Interviewer: How does a nanobody grip a surface of long, flexible arginines mixed with amides, acids and small hydrophobic patches? That is the problem on this phage tail assembly chaperone protein from Cohaesibacter.

The target sequence, possibly a single domain, is MTLHDKLLRVANSYSEIVSRRLSAVSRQFFNDGQKLLAIEHGATLTCIRYEQAMRDFALNWPEGSEWPSDVDWPSDVPRQSVAKEPA

The starting nanobody is QVQLQESGGGLVQAGGSLRLSCAASGNTLINYPRGWYRQAPGKERELVASIPTVTNINYADSVKGRFTISRDNAKNTVYLQMNSLKPEDTAVYYCAADTGGYYYDDYYDPVEFDYWGQGTQVTVSS

The two are predicted to dock like this:
Amino acid sequence: MTLHDKLLRVANSYSEIVSRRLSAVSRQFFNDGQKLLAIEHGATLTCIRYEQAMRDFALNWPEGSEWPSDVDWPSDVPRQSVAKEPA
Amino acid sequence: QVQLQESGGGLVQAGGSLRLSCAASGNTLINYPRGWYRQAPGKERELVASIPTVTNINYADSVKGRFTISRDNAKNTVYLQMNSLKPEDTAVYYCAADTGGYYYDDYYDPVEFDYWGQGTQVTVSS
């Protein structure tokens, strides 16, 4: 998977889990409601920006929710946010 | 469904500190942008601070370096630590949450925050 594909997979999963439209997720994580939609239509970010975005999603992943199994968890983010006390 | 309740307001001397709290009831707001606004008499409501994610934090220029927004997801609560308070910080402070709204046009930039608390008065005396 490309960085583009990984980011979109993670962002769409987050959108479904928290029941927020992709534009709202885009505004939340990028301060730009159009960013994720532009990426869906072929816009790119730098590799650094993709990695930062993946870290941000990981740090803010809903407790007790599964991360996409086909995308690696960022190596520099502790997995405890996922393993935190599920209700 | 979602209810936001501010607390921690009051009267404080200039140079002092105050910590506002915004507890949320209902389903999870821990993944939703939260923020603080204020409205002084005769002025428009203005953004003070927002915390859309733990790494994406925004402040109004007038409060940078003095105010700190934070969140405690276990308590579903957002805080505003206000230090070095000035008389011009006197206002009603409102907490807010952005649940995504009901707009279907993803390129339209509507009011971000759609849930609001009752407000808490902060008065800074000289």

Designer: Charged and polar groups give up water on binding, so they need well-placed partners in return. All the structures and changes in binding here come from computation, not measurement. Numbering is sequential along each chain rather than by an antibody scheme, and edits always belong to the binder.

Interviewer: One candidate combines N31S and P33W in CDR1. Binder N31 hydrogen-bonds through its backbone to target Y14 and Q28 and touches V18 and P62, while binder P33 rests against target R20 and Q28. What happens?

Designer: The pair is predicted to destabilize the complex strongly, and no reliable pose emerges. Tryptophan may be too bulky for proline's space, though either edit could be responsible.

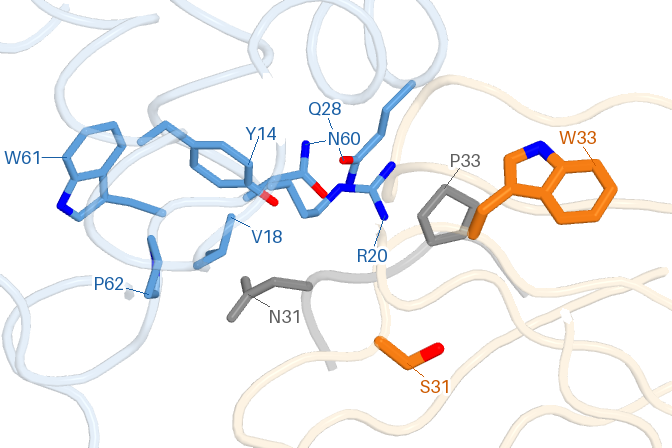
N31S and P33W near target Y14, R20 and Q28, with old side chains gray, new ones orange and target residues blue. Here and below, any dashes link polar atoms that lie close in one sampled model; the text goes by what most predictions agree on, which may be fewer bonds.

Interviewer: What about D105Y and D106Q in CDR3? D105 grazes target R21. D106 forms a salt bridge with that arginine, hydrogen-bonds to target S23 and touches L37.

Designer: They are predicted to be tolerated, with no gain, so the start remains the working design. Y105 lies against target R21, while Q106 has no lasting contact. Either the new packing compensates or that salt bridge contributes little.

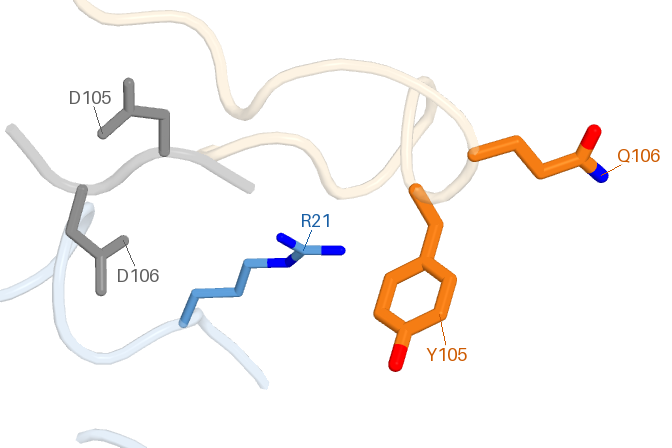
D105Y and D106Q beside target R21.

Interviewer: Take Y32F, T53P and D98R. Binder Y32 hydrogen-bonds to the target's V18 backbone and leans on R20. T53, in CDR2, sits against target Q28, F29 and N60. D98, in CDR3, forms salt bridges with target R20 and R27.

Designer: This is computed to be highly unfavorable, leaving the pose uncertain. An arginine facing target arginines suggests repulsion, but losing tyrosine's hydroxyl or constraining CDR2 with proline could also matter.

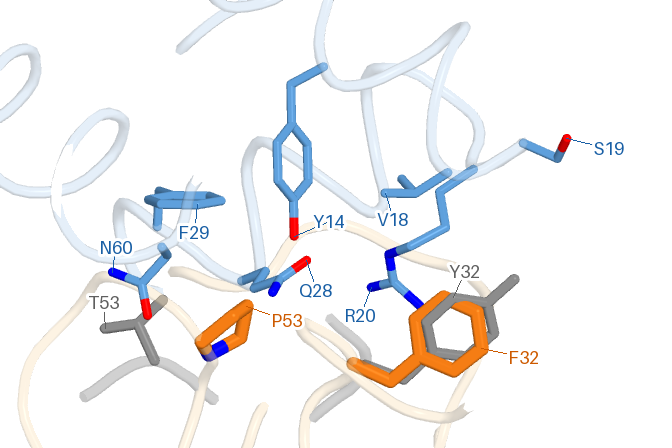
Y32F and T53P near target V18, R20, Q28 and F29.

Interviewer: And Y104M with Y107F? Y104 skims target R21, while Y107 touches target L37 and makes a backbone hydrogen bond to Q34.

Designer: The computed effect is neutral, and neither is kept. M104 settles against target R21. F107 loses the L37 contact but retains the backbone bond, which needs no side-chain hydroxyl.

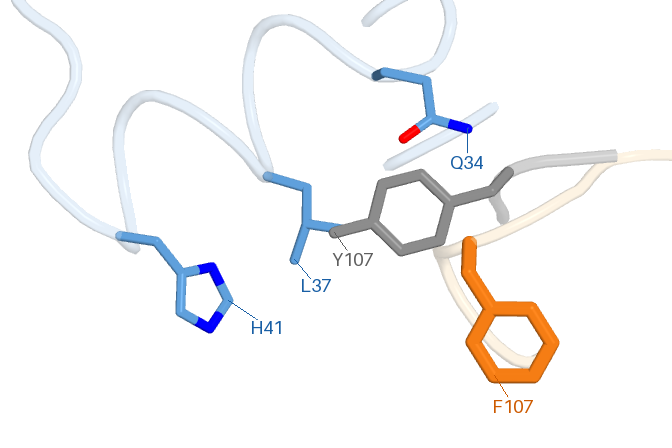
Y107F with target Q34, L37 and H41.

Interviewer: How about P33G and T53S? Both original side chains meet target Q28, with P33 also reaching R20, and T53 reaching F29 and N60.

Designer: Together they are predicted to be severely damaging, with no dependable pose. Both remove carbon from the interface, and glycine loosens the backbone, so a snug fit around target Q28 may be lost.

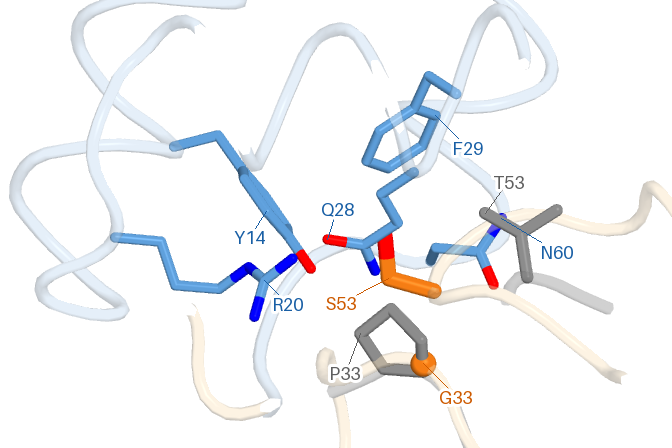
P33G and T53S around target R20, Q28, F29 and N60.

Interviewer: Suppose Y32F comes with P52G. Y32 contacts target V18 and R20, and P52, in CDR2, lies against target Q28 and hydrogen-bonds to it through the backbone.

Designer: That is predicted to destabilize the complex, and the binder's placement becomes unclear. Phenylalanine cannot make tyrosine's side-chain hydrogen bond, and glycine offers little packing surface. Either might explain it.

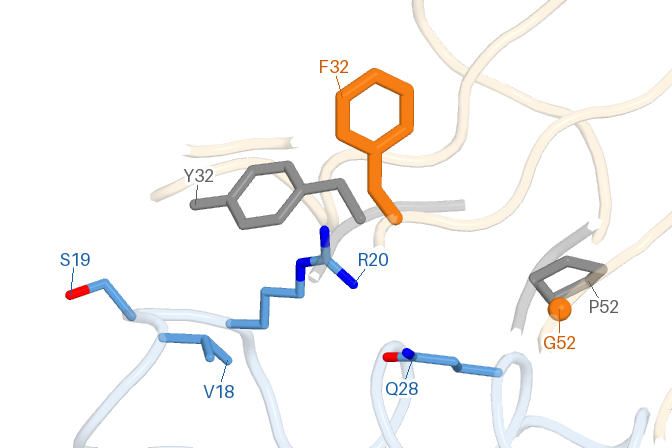
Y32F and P52G beside target V18, R20 and Q28.

Interviewer: What of N56Y and D109E? Binder N56 hydrogen-bonds to the target's Q28 backbone and N31, while D109 only brushes target R27.

Designer: The combination is computed to be unfavorable and yields no trustworthy pose. A large ring may fit poorly in asparagine's polar niche, though the longer acid cannot be ruled out.

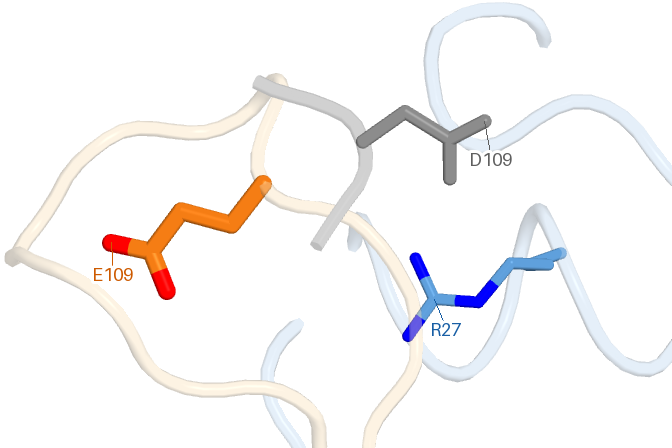
D109E near target R27.

Interviewer: Consider Y32H and P52V, again replacing the tyrosine at target V18 and R20 and the proline at target Q28.

Designer: These are predicted to stabilize the complex, and both enter the working design. H32 keeps the bond to the target's V18 backbone and adds one to R20, while V52 preserves the Q28 contacts. Binder I30 and V54 now reach target P62 and L59, respectively, although binder N56 loses its hydrogen bonds. A compact polar ring and a branched hydrophobic side chain may seat the loops better, but their contributions cannot be separated.

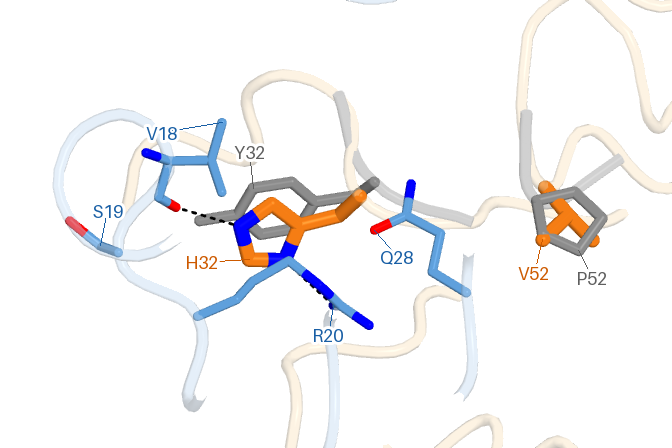
Y32H and P52V with target V18, S19, R20 and Q28.

Interviewer: What follows from D98Q and Y108T? D98 pairs with target R20 and R27, whereas Y108 has no persistent target contact.

Designer: They are predicted to be very damaging, and the pose is unresolved. Glutamine cannot form salt bridges, which makes lost charge the likelier cause, though Y108 could help shape the loop.

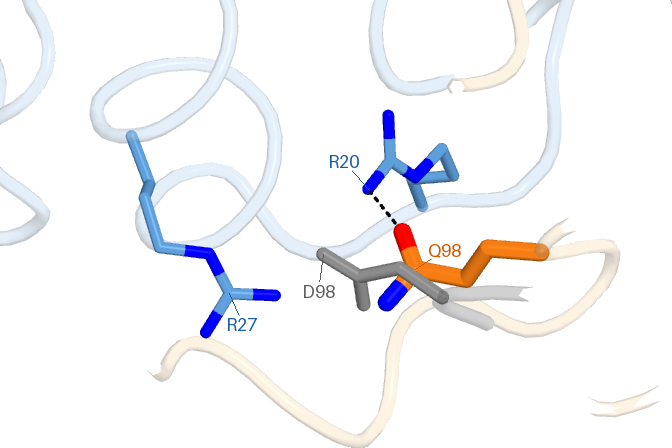
D98Q between target R20 and R27.

Interviewer: And D98S with D106E? D98 holds those same arginines, while D106 lacks a stable contact in the current working design.

Designer: The prediction is again strongly unfavorable, without a credible pose. A longer acid at 106 does not rescue the candidate. This points toward a need for binder D98, although it never changes alone.

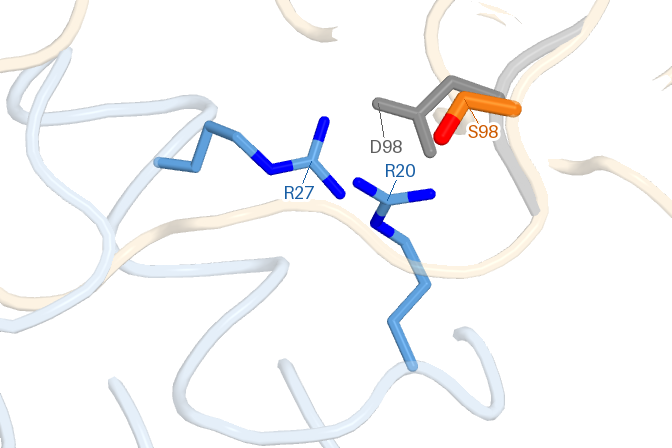
D98S with target R20 and R27.

Interviewer: Another candidate has I30T and T55V. I30 rests on target P62, and T55 hydrogen-bonds to target D56.

Designer: It is predicted to destabilize the complex, with the binding arrangement left in doubt. Threonine makes a nonpolar contact more polar, while valine removes a hydroxyl facing an acid. Either mismatch could contribute.

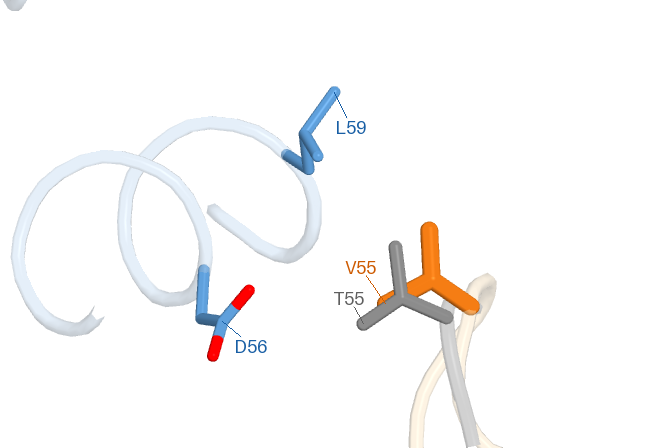
T55V near target D56 and L59.

Interviewer: What about I30L and D109K? I30 touches target P62, and D109 lies loosely near target S23, R27, N31, D32 and G33.

Designer: Both together are predicted to be tolerated, leaving the working design unchanged. L30 spreads across target I17, V18 and P62, while K109 just grazes R27. Leucine appears to suit that hydrophobic patch, but the added contacts bring no net benefit.

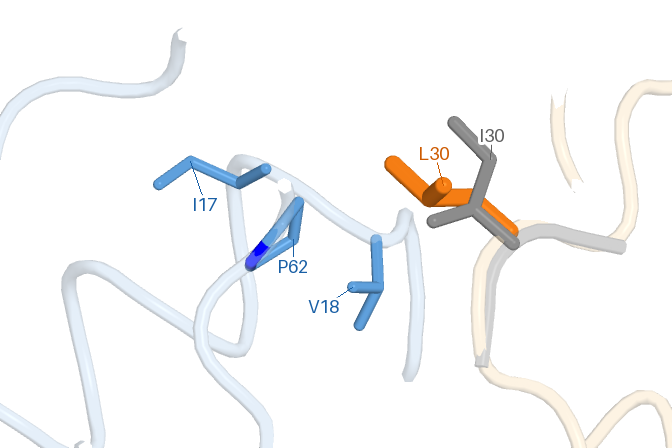
I30L against target I17, V18 and P62.

Interviewer: Take G101I, P110G and E112A in CDR3. G101 has no consistent contact, and P110 and E112 only skim target R27.

Designer: This set is predicted to be highly advantageous, and all three are carried forward. G110 makes a backbone hydrogen bond to target R27, while I101 and A112 touch the target only lightly. Binder G100 gains a backbone bond with target R21, and D106 recovers its bonds to R21 and S23. Replacing proline may let the loop settle differently, though no edit can claim the gain alone.

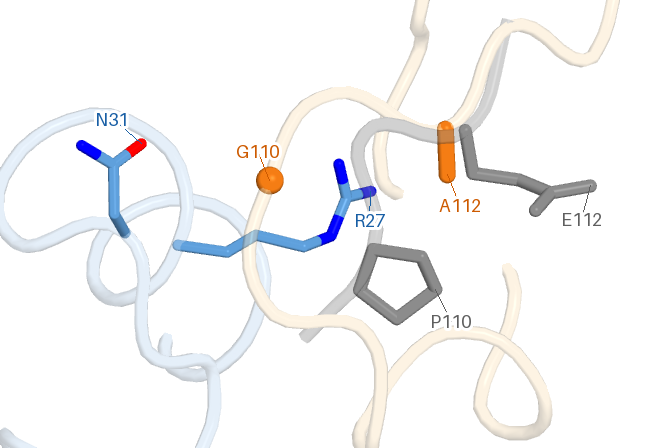
P110G and E112A near target R27 and N31.

Interviewer: How do D105Q and D109R fare? D105 now brushes target R27, and D109 lies against target N31 and D32, close to the latter's negative charge.

Designer: They are computed to be favorable and join the working design. Q105 bonds through its backbone to target R27, R109 pairs backbone to backbone with target D32, and binder Y102 gains a backbone bond to R21. Binder H32 loses its bond to target V18. Relief of repulsion is plausible, and the earlier lysine may have offered little because position 109 then sat more loosely.

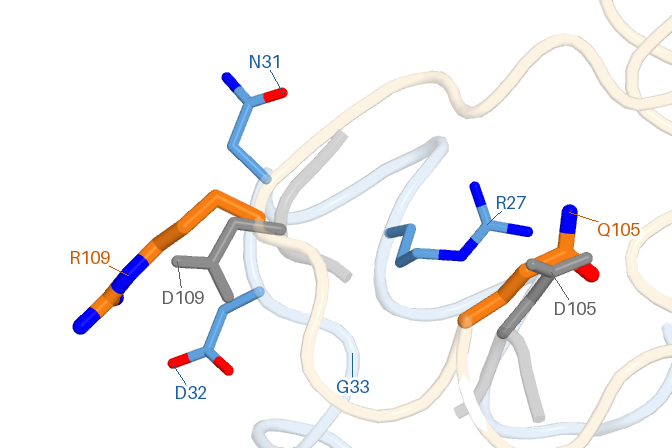
D105Q and D109R beside target R27, N31, D32 and G33.

Interviewer: What about H32F, T53S and I101G? H32 leans on target R20, T53 fits against target Q28, F29 and N60, and I101 grazes target R21.

Designer: The trio is predicted to be damaging. F32 still meets target R20 and G101 stays near R21, but S53 retains only faint contact. CDR3 also loses backbone bonds to target D32, G33 and Q34. Threonine's missing methyl could explain the local loosening, but not obviously those distant losses.

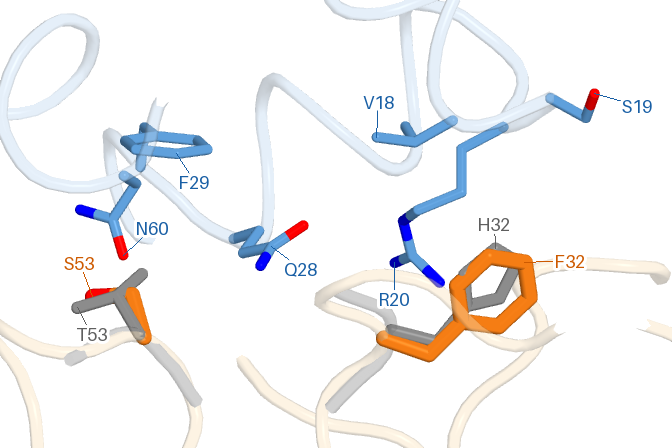
H32F and T53S with target R20, Q28, F29 and N60.

Interviewer: Consider Y102L, Y103K and G110I. Y102 makes a backbone bond to target R21, Y103 lies along that arginine, and G110 makes a backbone bond to target R27.

Designer: They are predicted to destabilize the complex greatly. Both backbone bonds survive and I110 reaches target N31, but K103 hardly meets R21, and other CDR3 bonds to target R27, G33 and Q34 disappear. Lysine may be repelled by the arginine, or isoleucine may distort the loop.

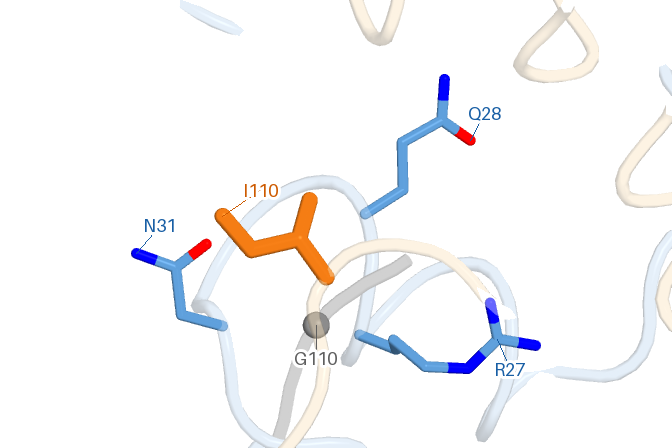
G110I near target R27, Q28 and N31.

Interviewer: And N31G with A112G? Binder N31 hydrogen-bonds to target Y14, Q28 and the N60 backbone, while A112 brushes target R27.

Designer: The result is computed to be very unfavorable. G112 still brushes R27, and G31 makes backbone bonds to target Y14 and Q28, but the asparagine's side-chain bonds are gone. Binder I30 and P33 lose contact with target V18 and R20, respectively, suggesting that the amide helps position CDR1. Flexibility at 112 may also cost something.

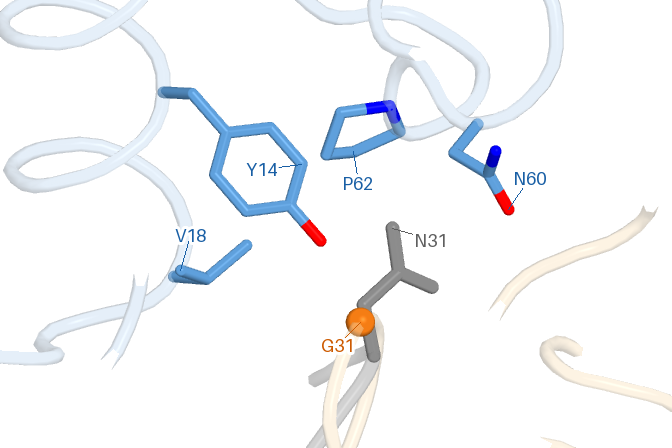
N31G among target Y14, V18, N60 and P62.

Interviewer: What happens with I101D, R109D and G110P? I101 skims target R21, while R109 and G110 bond through their backbones to target D32 and R27, respectively.

Designer: That is predicted to be heavily damaging. Both bonds vanish, D101 finds no lasting partner, and binder D106 loses its salt bridge to target R21. Restoring proline and an acid near target D32 probably disfavors the loop's arrangement, though the new acid at 101 may contribute.

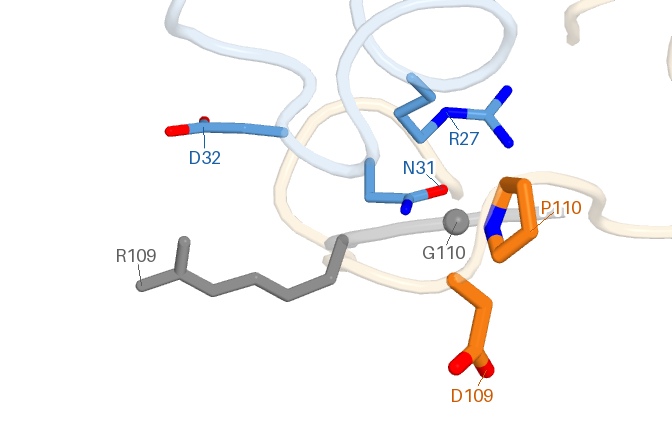
R109D and G110P with target R27, N31 and D32.

Interviewer: Which design comes out best overall?

Designer: The one carrying Y32H, P52V, G101I, D105Q, D109R, P110G and E112A. It is predicted to bind far better than the start, with a confidently modelled interface.

Its sequence is QVQLQESGGGLVQAGGSLRLSCAASGNTLINHPRGWYRQAPGKERELVASIVTVTNINYADSVKGRFTISRDNAKNTVYLQMNSLKPEDTAVYYCAADTGIYYYQDYYRGVAFDYWGQGTQVTVSS

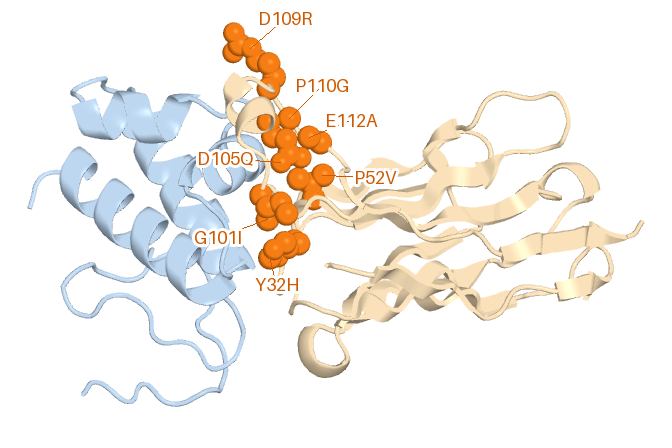
The final complex, with the target pale blue, the binder pale orange and side chains that differ from the start as orange spheres.

Interviewer: So what does this target want from a binder?

Designer: The predictions favor aspartate at binder position 98, between target R20 and R27. In CDR1 they favor a hydrophobic residue at 30, asparagine at 31, histidine at 32 and proline at 33. In CDR2, compact branched side chains at 52 to 54 fit the target's Q28, F29, L59 and N60. CDR3 does best with tyrosine at 103 along target R21, glutamine at 105, arginine at 109 and glycine at 110, in a loop whose backbone bonds to target R21, R27 and D32 through Q34.

Because the edits come in groups, these preferences are inferences. The predictions argue against removing the charge at binder 98, trimming 31 or 53, putting glycine or tryptophan at 33, placing lysine at 103, or combining an acid at 109 with proline at 110.